# Designing a nanobody against a response regulator receiver protein

The target is a bacterial response regulator receiver protein. The binding site combines a β-strand edge with neighboring helices and loops, offering both hydrophobic and charged side chains.

Target sequence: MDNSQGKILIVEDELIIAKSLARQLEKFMYEVVGIVSTGEKALAKIESDPPDLVLMDIVIAGEMDGIETAQKIQERFQIPVIYLTAYSDEETLKRVQESGSYGYILKPYKQREVHAAIMMALSRDQTFIHPEETE

Starting nanobody: QVQLQESGGGLVQAGGSLRLSCAASGSTSGIISRGWYRQAPGKQRELVAHSENDGSTSYADSVKGRFTISRDNAKNTVYLQMNSLKPEDTAVYYCNAHVAITPSFAFAYWGQGTQVTVSS

Numbering runs sequentially along each chain rather than following an antibody scheme. All structures and binding outcomes are computed, not measured, and reflect how a prediction model rates each interface. Each variant changes nanobody residues in the incumbent, the best design so far.

## Ser58 to Glu, Thr102 to Asn, Phe105 to Val

Q: What's the predicted binding outcome of these changes?

A: A large reduction, with no reliable bound structure. In the incumbent, CDR2's Ser58 hydrogen-bonds to target Glu98. In CDR3, Thr102 hydrogen-bonds to target Glu113, while Phe105 rests against target Ile105, Ala116, Ala117 and Met120. Charge repulsion at 58 and lost bulk at 105 are both plausible causes.

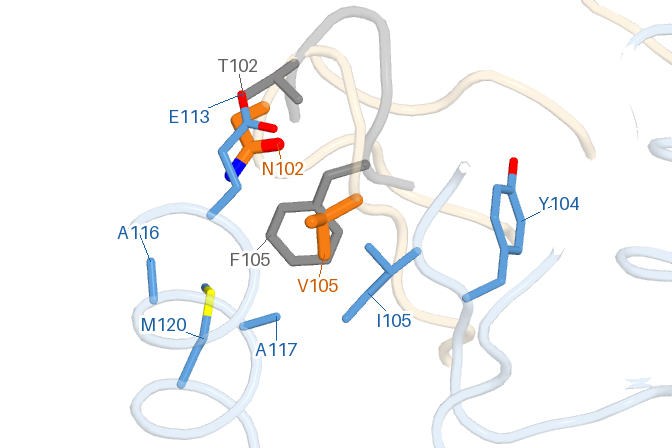
Phe105 to Val and Thr102 to Asn near target Ile105, Glu113 and Met120, with old side chains gray, new ones orange and target residues blue. Dashes in these pictures mark polar contacts in a single prediction; the text counts only contacts that most of the models share.

## Ser58 to Gly, Ile101 to Val, Ser104 to Thr

Q: Are these changes tolerated without loss of affinity?

A: No, predicted affinity falls sharply and the pose becomes uncertain. Glycine removes the hydroxyl that bonds to target Glu98, and valine shortens a CDR3 side chain touching target Met120. Threonine may crowd the spot where Ser104 bonds to target Leu106 and Glu113. No single change can be blamed.

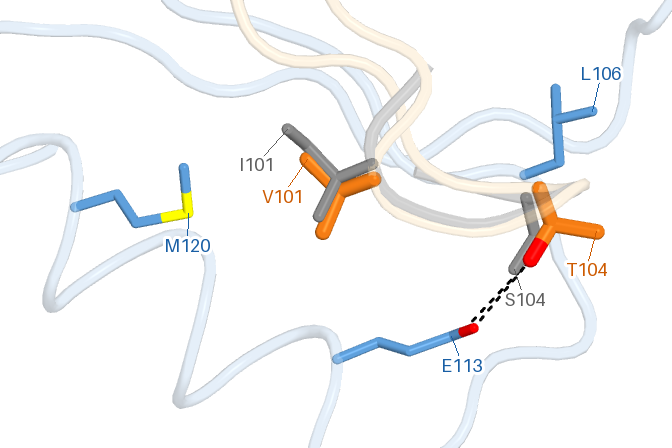
Ser104 to Thr and Ile101 to Val, with target Leu106, Glu113 and Met120.

## Asn53 to Ser, Ala106 to Tyr

Q: Is this variant predicted to bind more strongly?

A: Yes, and it becomes the incumbent. Tyr106 keeps alanine's backbone bond and packing with target Tyr104 and also reaches target Leu106. Position 53 in CDR2 has no lasting contact either way, though nearby His50 now meets target Gln97. The ring's extra coverage probably helps, but neither change is tested alone.

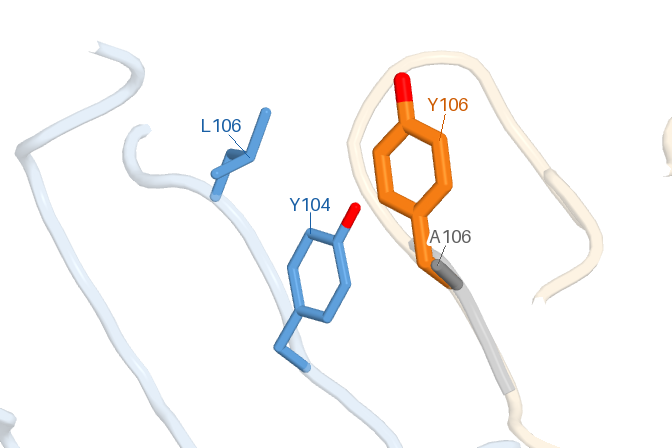
Ala106 to Tyr, with target Tyr104 and Leu106.

## Phe105 to Ser

Q: What's the predicted binding outcome of this change?

A: A large reduction, leaving no dependable pose. A small polar side chain cannot cover the hydrophobic patch of target Ile105, Ala116, Ala117 and Met120. Since nothing else changes, the phenylalanine appears to be an anchor.

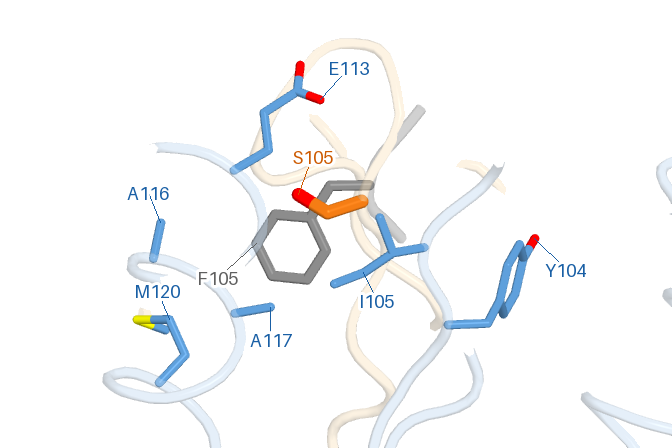
Phe105 to Ser, with target Ile105, Ala116, Ala117 and Met120.

## Phe105 to Pro, Tyr106 to Leu

Q: Is this pair tolerated without loss of affinity?

A: No, predicted affinity drops steeply, and the binder cannot be placed reliably. Both rings that lay against the target strand are gone. Proline may also distort the CDR3 backbone that pairs with target Tyr104 and Leu106.

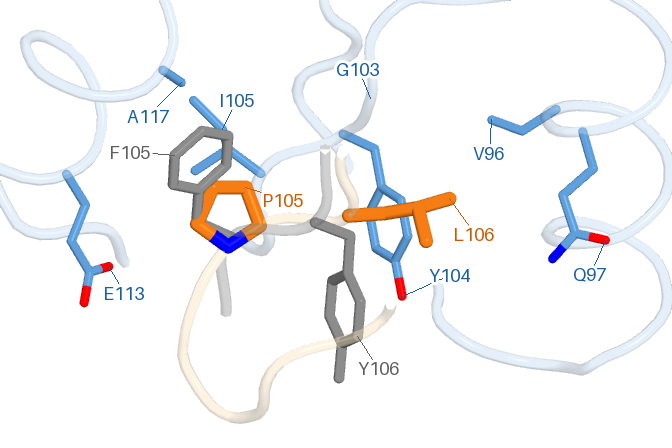
Phe105 to Pro and Tyr106 to Leu, with target Tyr104, Ile105 and Ala117.

## Ser58 to Tyr

Q: Is this variant predicted to bind more strongly?

A: No, it appears to bind far more weakly. Tyrosine only grazes target Glu98, where serine makes a hydrogen bond, and binder His50 loses contact with target Gln97. The position seems to need a hydroxyl close to the backbone.

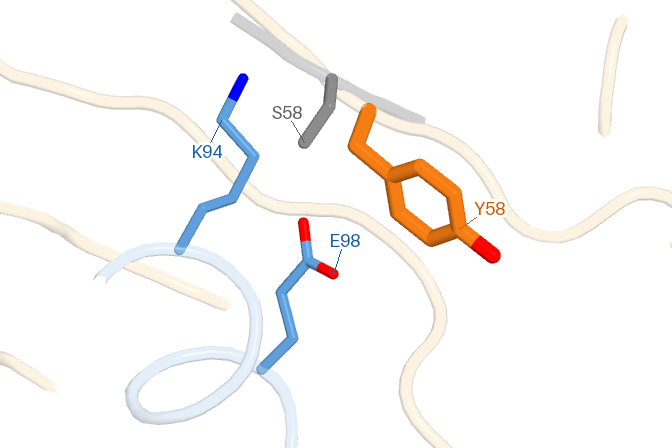
Ser58 to Tyr, with target Lys94 and Glu98.

## Ile32 to Met, Thr102 to Val, Tyr106 to Lys

Q: What's the predicted binding outcome of these changes?

A: A large reduction, without a trustworthy complex. Valine lacks the hydroxyl that bonds to target Glu113, and lysine replaces the ring lying on target Tyr104 and Leu106. Ile32 in CDR1 only brushes the target, so the CDR3 changes are likelier causes.

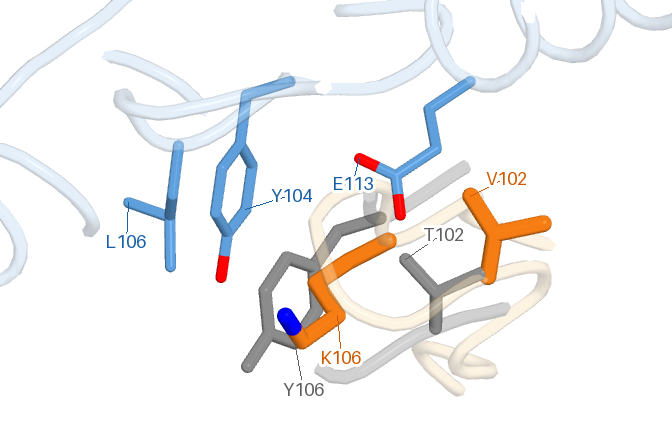
Tyr106 to Lys and Thr102 to Val, with target Tyr104, Leu106 and Glu113.

## Asp54 to Ser

Q: Is this change tolerated without loss of affinity?

A: Yes, predicted affinity even improves, making this the new incumbent. Asp54 in CDR2 sits near the equally negative target Glu90. Serine makes no persistent contact, so the gain probably comes from relieving repulsion.

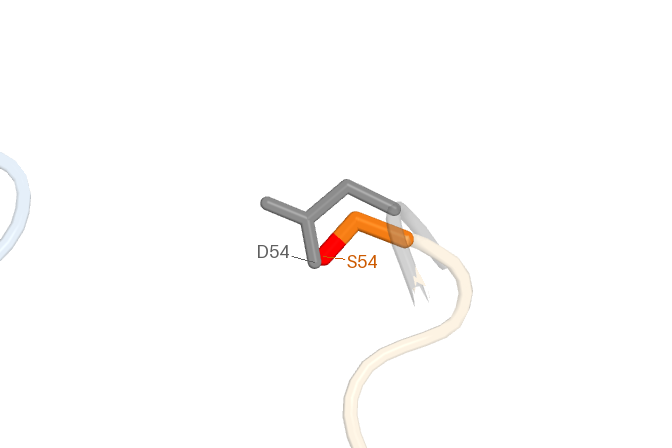
Asp54 to Ser, with no target residue close enough to draw.

## Phe105 to Tyr, Tyr106 to His

Q: Is this variant predicted to bind more strongly?

A: No, it appears to bind far more weakly. Tyr105 touches target Glu113 but loses Ile105 and Met120, and binder Ile101 also leaves that methionine. His106 adds a hydrogen bond to target Tyr104 but misses Leu106. The new polar contact apparently cannot make up for lost hydrophobic packing.

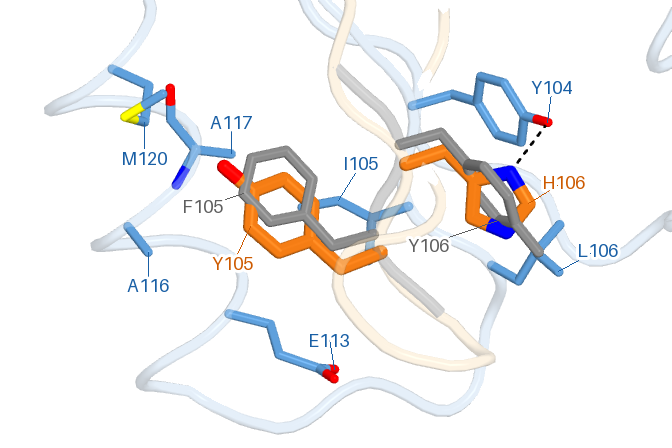
Phe105 to Tyr and Tyr106 to His, with target Tyr104, Ile105, Leu106 and Met120.

## Thr102 to Ser

Q: What's the predicted binding outcome of this change?

A: A reduction. Serine keeps the hydrogen bond to target Glu113 but loses the packing against it, which threonine's methyl group likely supplies in this design.

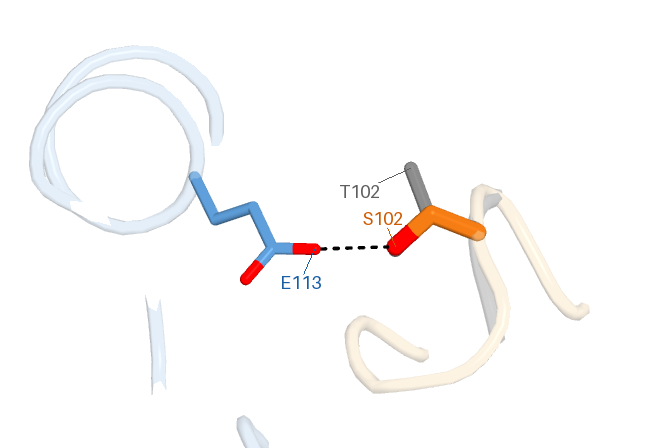
Thr102 to Ser, with target Glu113.

## Thr57 to His, Phe105 to Tyr, Tyr106 to Thr

Q: Are these changes tolerated without loss of affinity?

A: No, predicted affinity is much lower. His57 in CDR2 loses a faint contact with target Lys94. Tyr105 misses target Ala116, Thr106 misses target Leu106, and binder Ile101 leaves target Met120. Some hydrogen bonds appear, including one from Thr106 to target Tyr104, but reduced packing seems to outweigh them.

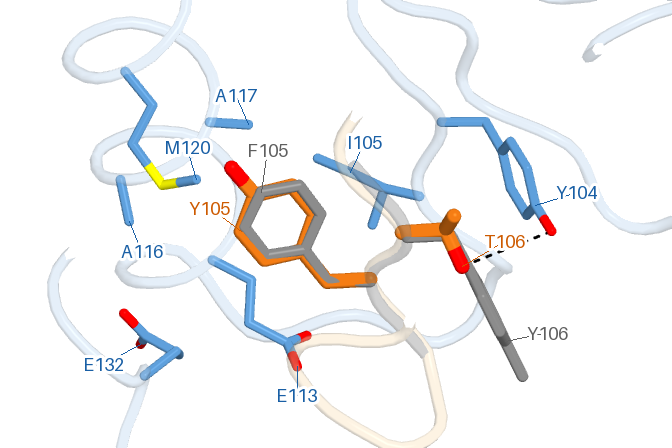
Phe105 to Tyr and Tyr106 to Thr, with target Tyr104, Ile105, Ala116 and Met120.

## Glu52 to His, Ala100 to Arg, Thr102 to Ser

Q: Is this variant predicted to bind more strongly?

A: Yes, and all three changes carry forward. Glu52 in CDR2 makes only glancing contact, whereas histidine lies against target Lys94 and Glu98 and hydrogen-bonds to the latter. Binder Ser53 and Ser54 gain bonds to target Gln97 and Glu90, respectively. Arg100 in CDR3, like alanine, has no steady partner. Ser102, unfavorable alone, here keeps both bonding and packing with target Glu113. A better-seated CDR2 is the likeliest explanation, though His52 is not tested separately.

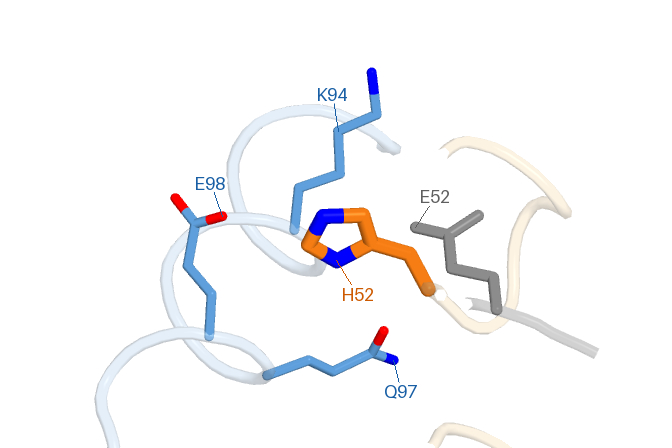
Glu52 to His, with target Lys94, Gln97 and Glu98.

## Ile32 to Arg, Ser33 to Pro

Q: What's the predicted binding outcome of this pair?

A: A large reduction. These CDR1 positions lose only light contacts around target Gln97. However, binder Ser53 also loses its bonds to that glutamine, and Ser54 its packing on target Glu90, suggesting that CDR1 helps position CDR2.

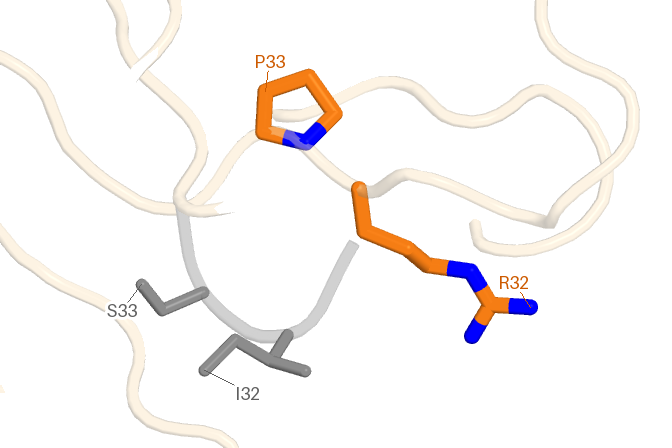
Ile32 to Arg and Ser33 to Pro, with the old binder laid onto the new pose and no target residue close enough to draw.

## Ser102 to Asp, Ser104 to Asp, Phe105 to Tyr

Q: Are these changes tolerated without loss of affinity?

A: No, predicted affinity falls heavily. Both serines hydrogen-bond to target Glu113, while the aspartates put negative charges beside it, probably repelling it. Position 104 also loses target Pro108 and Tyr109, and Tyr105 loses target Ile105.

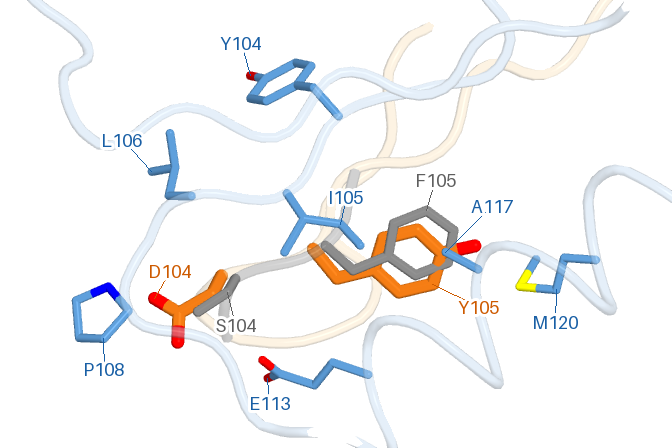
Ser104 to Asp and Phe105 to Tyr, with target Ile105, Pro108 and Glu113.

## Ser58 to Tyr, His98 to Lys, Phe105 to Trp

Q: Is this variant predicted to bind more strongly?

A: No, it appears far weaker, and its placement is uncertain. Tyr58 is already unfavorable alone in an earlier design. Lysine replaces a CDR3 ring resting on target Gln97 and Tyr104, and tryptophan may be too large for the hydrophobic patch. Their separate effects are unknown.

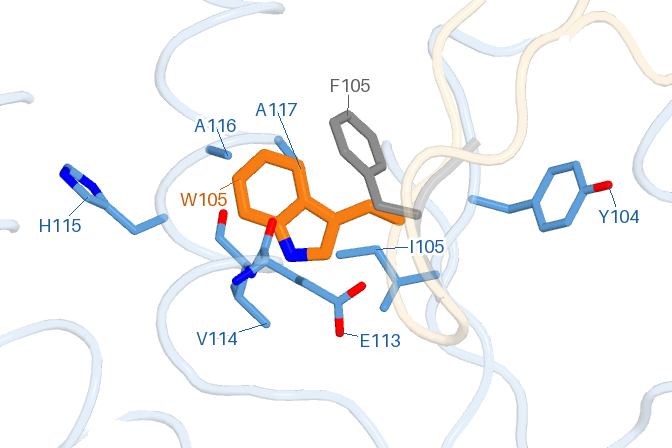
Phe105 to Trp, with the variant laid onto the earlier design's pose near target Ile105, Ala116 and Ala117.

## The best design

The last incumbent carries His52, Ser53, Ser54, Arg100, Ser102 and Tyr106. It has a confidently modelled interface and is predicted to bind far better than the starting nanobody.

Final sequence: QVQLQESGGGLVQAGGSLRLSCAASGSTSGIISRGWYRQAPGKQRELVAHSHSSGSTSYADSVKGRFTISRDNAKNTVYLQMNSLKPEDTAVYYCNAHVRISPSFYFAYWGQGTQVTVSS

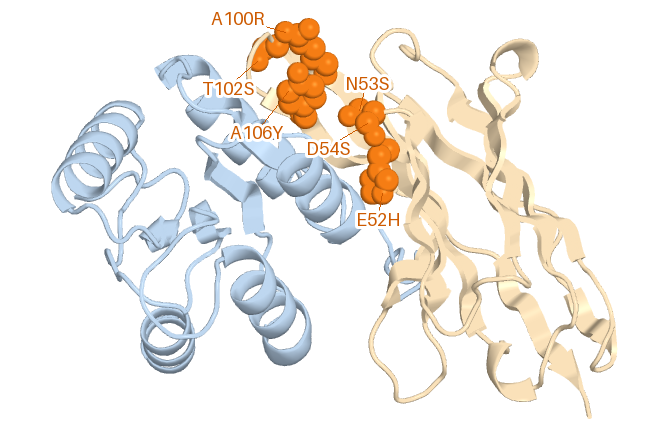
The final complex, with the target pale blue, the binder pale orange and changed side chains as orange spheres.

## What this target wants

The predictions favor a CDR3 whose backbone pairs with target Tyr102, Tyr104 and Leu106. Binder position 105 suits phenylalanine, covering target Ile105, Ala116, Ala117 and Met120. Every variant replacing it fares far worse, though only serine is tested alone. Tyrosine at binder position 106 extends the packing, while Ile101 and Phe107 also cover target Met120.

Around this core, the predictions favor small hydroxyl side chains: binder positions 102 and 104 against target Glu113, and 53, 54 and 58 against target Gln97, Glu90 and Glu98, respectively. Binder His52 fits between target Lys94 and Glu98. The predictions disfavor acidic side chains beside the target's glutamates, bulk at position 58, disruption of CDR1, and trading hydrophobic coverage for extra hydrogen bonds.